Substitutions in a nanobody against an Erysipelotrichales FMN-binding protein

The target was an FMN-binding domain-containing protein from Erysipelotrichales.

Target sequence: MKKLMLFAMAILLCGCSGNTKKEETKKTVYKDGTYTTTATGYGGEFQVETTIKNDKVVDIVVKEHNETPSIGGVAMEQMIEKMKTENKYDVDTISGATKTSQALKDAVKNAYEKAKNTTE

Starting nanobody, numbered sequentially rather than by an antibody scheme: QVQLQESGGGLVQAGGSLRLSCATSTHISSFLAMAWFRQAPGKEREFVAVLLILVRSTDYANSVKNRFTISRDNAKNTVYLQMNSLKPEDTAVYYCAASTKPFSYSDPEEYDNWGQGTQVTVSS

All structures and effects on binding described here are computed predictions, and none has been checked by experiment.

Round 1. L52->S, in CDR2, was predicted to be severely damaging relative to the starting design, which served as the first reference. The binder's L52 had rested against target P69, G73, V74 and E77, where a loop meets a helix. The serine variant could not be placed on the target with confidence, perhaps because so small and polar a side chain cannot cover this largely nonpolar patch.

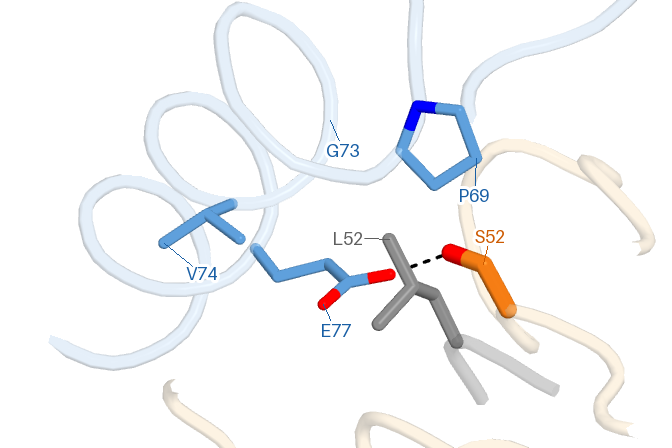
L52->S beside target P69, G73, V74 and E77, with the old side chain in gray, the new one in orange and target residues in blue. In every panel, a dashed line is a polar contact in that particular model; the discussion ignores those that don't recur across predictions.

Round 2. I53->T, also in CDR2, was predicted to be tolerated, with no real gain or loss. The backbone of I53 had formed a hydrogen bond to target E77, whereas threonine only grazed that residue. Isoleucine's hydrophobic side chain therefore seemed dispensable, and the reference stayed as it was.

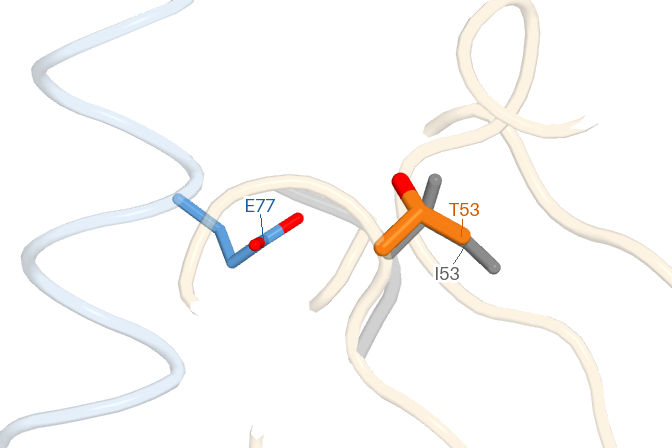
I53->T shown with target E77.

Round 3. L52->Y was strongly disfavored by the calculation. No reliable binding arrangement emerged to replace leucine's contacts with target P69, G73, V74 and E77. A large, rigid ring may not fit where leucine lay close against the helix.

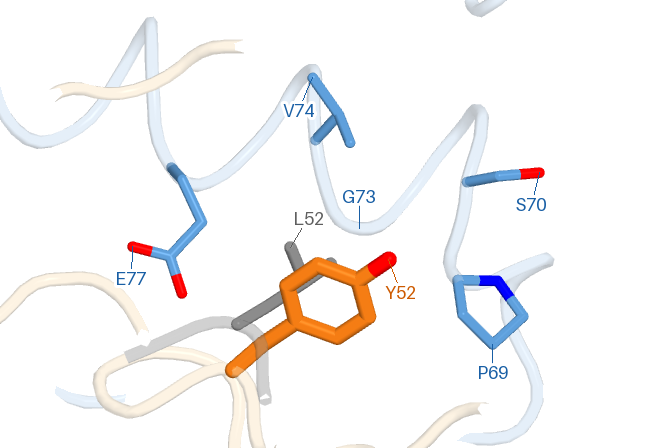
L52->Y with target P69, S70, G73, V74 and E77.

Round 4. With Y105->I, in CDR3, the nanobody was predicted to bind more weakly. Tyrosine had covered target P69, S70 and V74 and hydrogen-bonded to the backbone of S70. Isoleucine, which is shorter and has no hydroxyl, touched only S70. Both the lost coverage and the lost bond probably mattered.

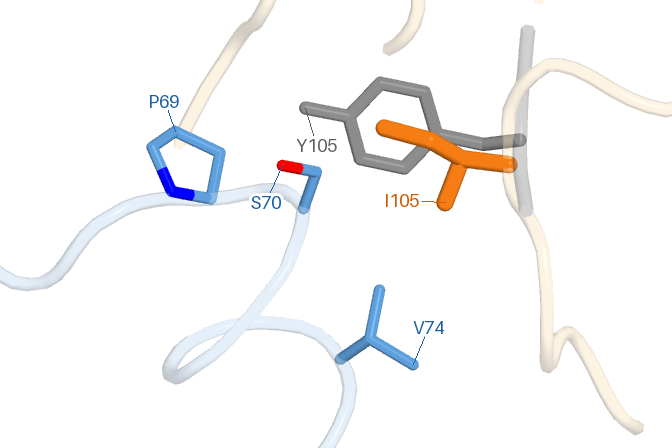
Y105->I next to target P69, S70 and V74.

Round 5. L32->I, in CDR1, was predicted to be damaging. Leucine had only brushed target E77 and E81, and isoleucine sat more fully against both, but the binder's L52 lost contact with target V74. Closer nonpolar contact with two glutamates may have offered too little to repay that loss.

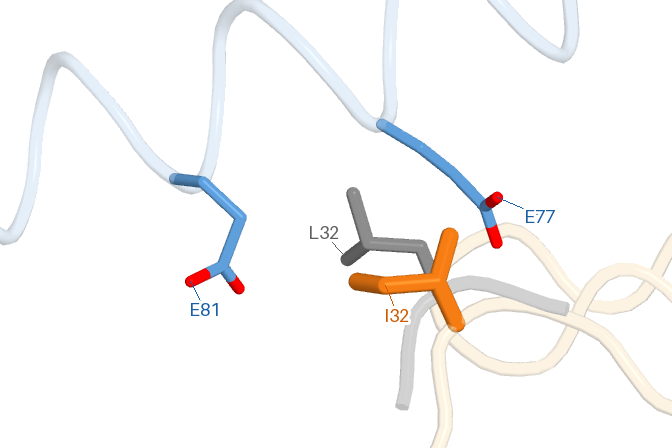
L32->I alongside target E77 and E81.

Round 6. L54->H, in CDR2, was favored by the calculation. Leucine had lain against target E77 and I80, with a hydrogen bond from its backbone to E77. Histidine kept these interactions and added side-chain hydrogen bonds to target E77 and K84, plus a backbone-to-backbone bond with V62 on a target strand. The binder's R56 also came to rest on target V61. An imidazole can both donate and accept hydrogen bonds, which plausibly suited a site bordered by opposite charges. This variant became the reference.

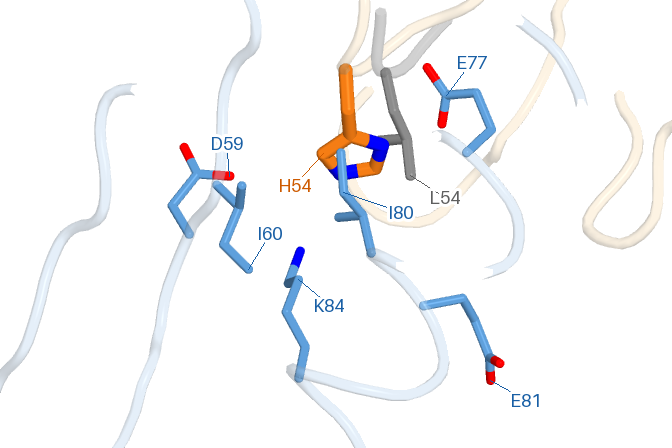
L54->H among target D59, I60, E77, I80, E81 and K84.

Round 7. I53->K was predicted to weaken binding. The backbone bond to target E77 survived, but lysine put a positive charge near target K84. The binder's H54 lost its side-chain bond to E77 while gaining bonds to target E81 and the I60 backbone and a contact with K84. Binder L32 and L52 also lost contact with target E77 and P69, respectively. Charge repulsion and this rearrangement were likely causes.

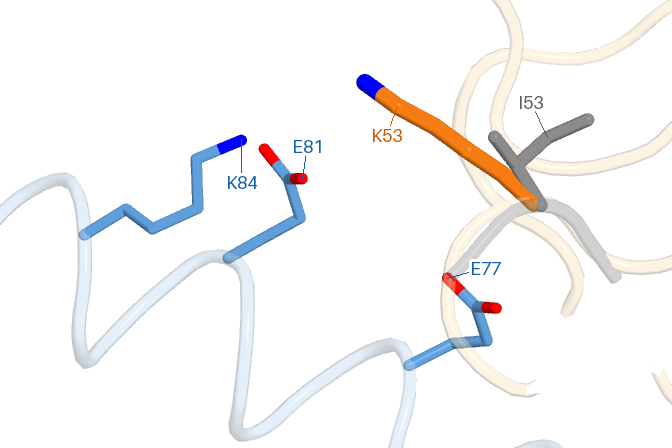
I53->K with target E77, E81 and K84.

Round 8. P102->L, in CDR3, was predicted to be advantageous. Proline had made only marginal contact with target V74 and Q78. Leucine settled against target V74 and E77, and its backbone hydrogen-bonded to Q78. Proline lacks a backbone NH, so replacing it may have supplied the donor for that bond. The new reference carried L54->H/P102->L.

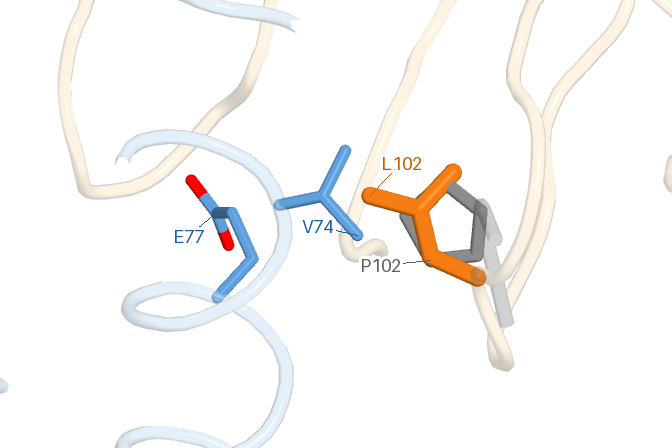
P102->L beside target V74 and E77.

Round 9. The L52->R variant was predicted to bind far more weakly. In the current reference, L52 contacted target P69, G73 and E77, but with arginine the position of the nanobody became uncertain. The nearby acidic E77 apparently could not compensate for placing a long, charged side chain on a mostly nonpolar surface.

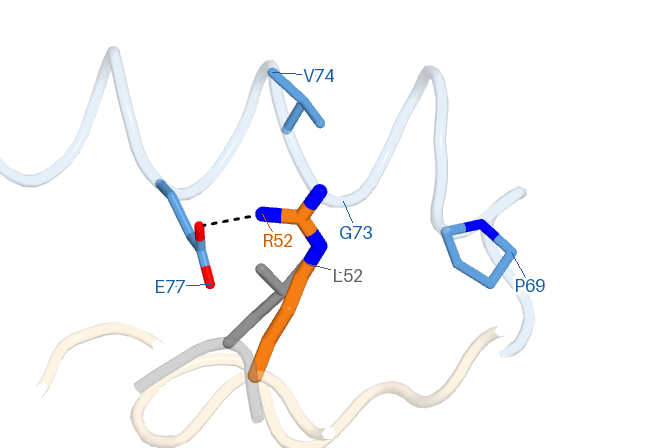
L52->R near target P69, G73, V74 and E77.

Round 10. Y105->W was disfavored by the calculation. Tryptophan covered target P69, S70 and V74 as tyrosine had, but made no hydrogen bond to the S70 backbone. Isoleucine had lost the same bond in round 4, which suggested that tyrosine's hydroxyl contributed something that ring surface alone could not.

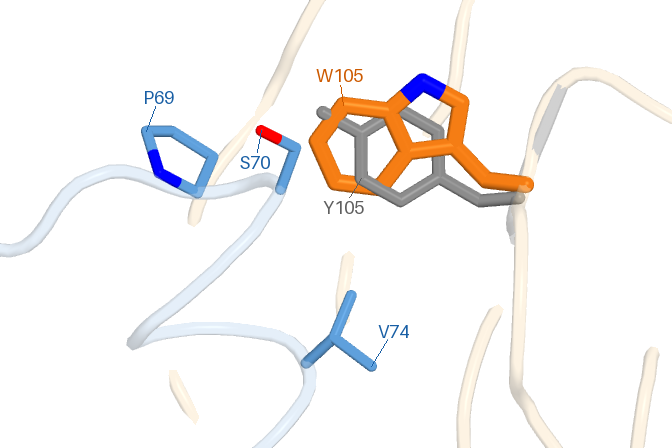
Y105->W against target P69, S70 and V74.

Round 11. L102->I was predicted to be tolerated, performing about as well as the reference. Isoleucine gave up leucine's contacts with target V74 and E77 but retained the backbone bond to Q78. The gain in round 8 thus probably owed more to the backbone than to side-chain packing. L102 was kept.

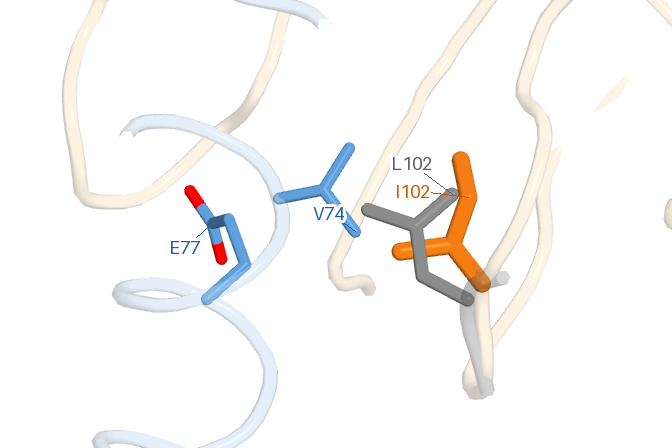
L102->I shown with target V74 and E77.

Round 12. V55->F, in CDR2, was predicted to be highly damaging. Valine had nestled among target V62, G73, M76 and E77, with its backbone bonded to H65 and E77. Phenylalanine kept all of this and also reached the target's H65 and E67 with its ring. However, binder S57 lost its hydrogen bond to target H65 and its contact with P69, and binder L102 no longer touched target E77. The ring may have been too large for the recess, displacing other parts of the interface.

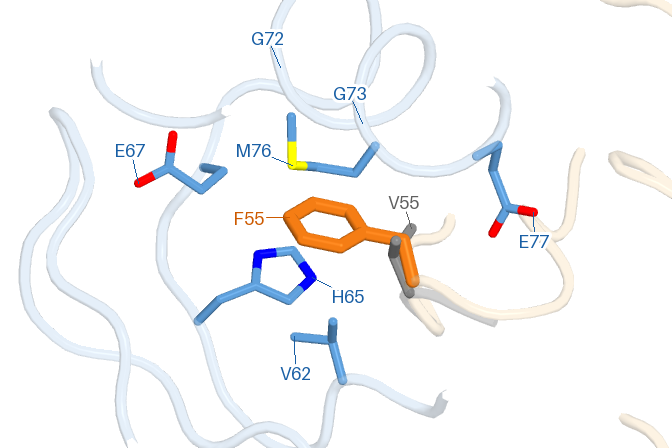
V55->F among target V62, H65, E67, G72, G73, M76 and E77.

Round 13. The calculation strongly disfavored L52->E. Glutamate reproduced leucine's contacts with target P69, G73 and E77 and even added a hydrogen bond to the V74 backbone, so the contacts alone did not explain the result. Partly burying a carboxylate, especially beside the acidic E77, would be expected to be costly.

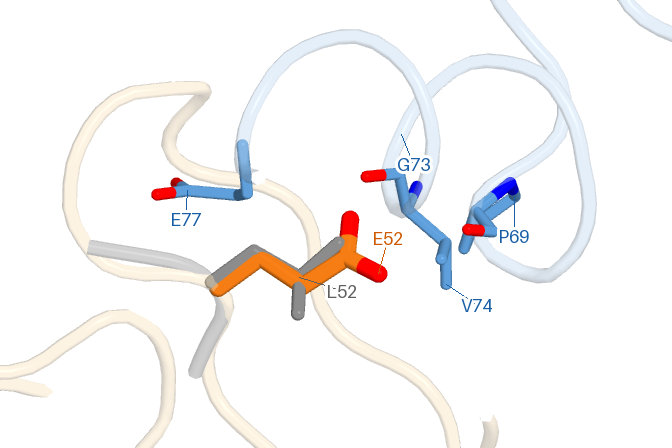
L52->E beside target P69, G73, V74 and E77.

Round 14. I53->S was predicted to be neutral, and the reference was retained. Serine made the same backbone hydrogen bond to target E77 as isoleucine. Together with the threonine and lysine results, this suggested that the position could accept small, uncharged side chains more readily than a long, positive one.

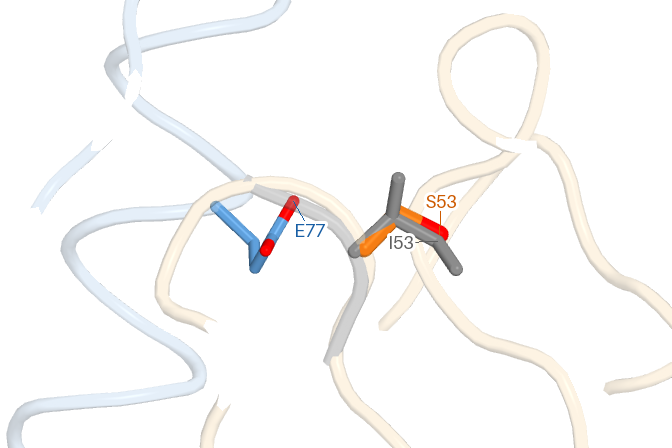
I53->S next to target E77.

Round 15. L52->K was predicted to be severely damaging. Leucine's fit against target P69, G73 and E77 gave way to a complex that could not be modeled with confidence. Small, aromatic, acidic and basic replacements had all fared poorly here, pointing to a need for both leucine's size and its nonpolar character.

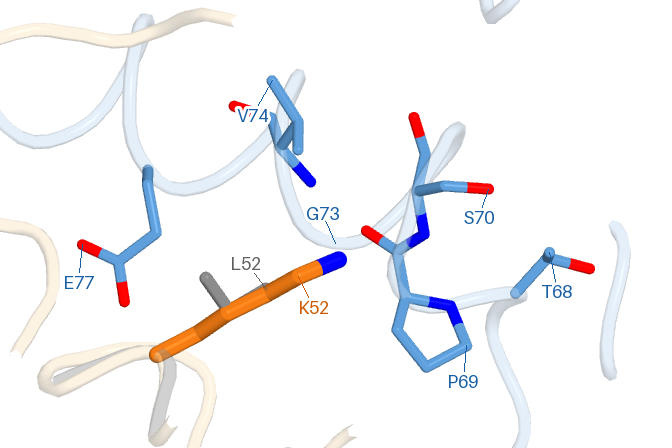
L52->K, laid onto the earlier design's pose, with target T68, P69, S70, G73, V74 and E77.

Round 16. H54->I gave a nanobody predicted to bind more weakly. Like the original leucine, isoleucine lay against target E77 and I80 and kept the backbone bond to E77. It lacked histidine's side-chain bonds to E77 and K84 and the backbone pairing with V62. Binder L32 and R56 also lost contact with target E77 and V61, respectively. Nonpolar packing alone seemed unable to replace the polar network.

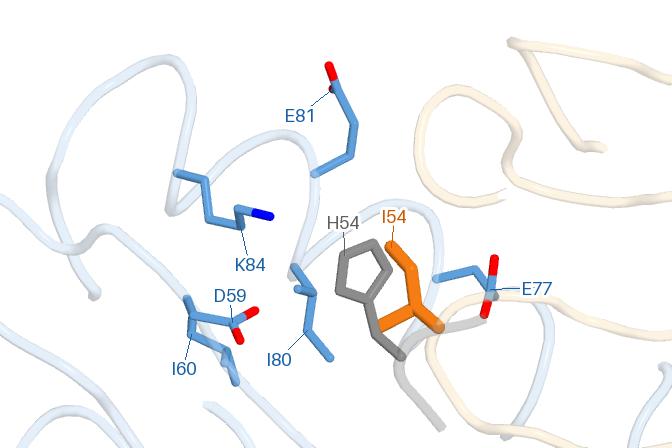
H54->I with target D59, I60, E77, I80, E81 and K84.

Round 17. H54->F was disfavored by the calculation. Phenylalanine preserved the backbone bonds to target V62 and E77 and the packing against E77 and I80, but its ring could not hydrogen-bond to E77 or K84. Binder L52 also lost contact with target P69 and E77. Histidine's advantage therefore probably came from its ring nitrogens rather than simply from having a ring.

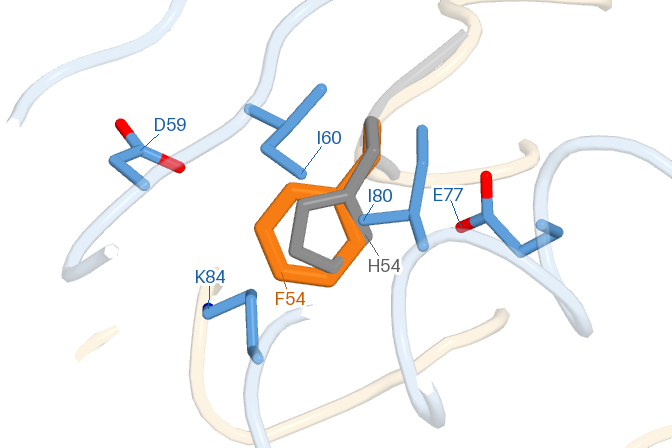
H54->F among target D59, I60, E77, I80 and K84.

The best design overall was the reference from round 8, carrying L54->H/P102->L. It was predicted to bind much more tightly than the starting nanobody, and its interface was modeled with confidence.

Final sequence: QVQLQESGGGLVQAGGSLRLSCATSTHISSFLAMAWFRQAPGKEREFVAVLLIHVRSTDYANSVKNRFTISRDNAKNTVYLQMNSLKPEDTAVYYCAASTKLFSYSDPEEYDNWGQGTQVTVSS

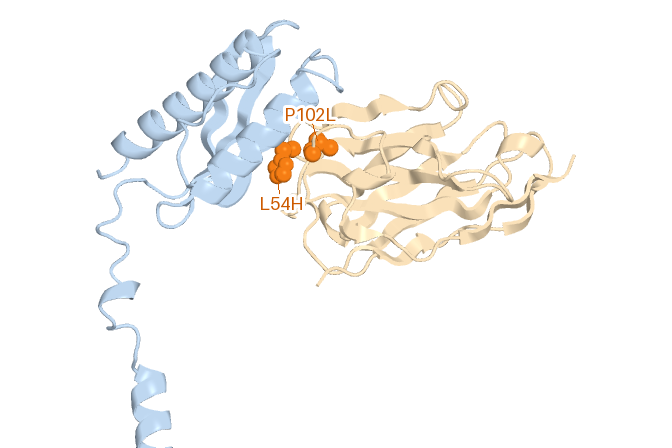
The whole final complex, with the target in pale blue, the binder in pale orange and the side chains that differ from the start as orange spheres.

For this target, the predictions favored a binder that used CDR2 and CDR3 to grip the helix around E77, together with the neighboring loop and strand. Two positions appeared to need compact, nonpolar side chains: binder L52 over target P69, G73 and E77, and binder V55 among target V62, G73, M76 and E77. Every replacement tried at 52 was heavily penalized, as was phenylalanine at 55, the only alternative examined there. Binder S57 and D59 added support at target P69, with S57 also bonding to H65.

Around that core, the calculations preferred well-placed hydrogen bonds. Histidine at binder position 54 linked target E77 and K84, and tyrosine at 105 covered the P69 and S70 loop while bonding to its backbone. At 102, leucine or isoleucine allowed a backbone bond to target Q78 that proline did not make. Position 53 accepted isoleucine, threonine or serine, while leucine was preferred to isoleucine at 32.

The predictions argued against charge at binder position 52, a lysine at 53 near target K84, aromatic bulk at 52 or 55, and side chains at 54 or 105 that gave up the hydrogen bonds. Extra contacts at one residue were no guarantee of a better design, particularly when they came at the expense of contacts elsewhere.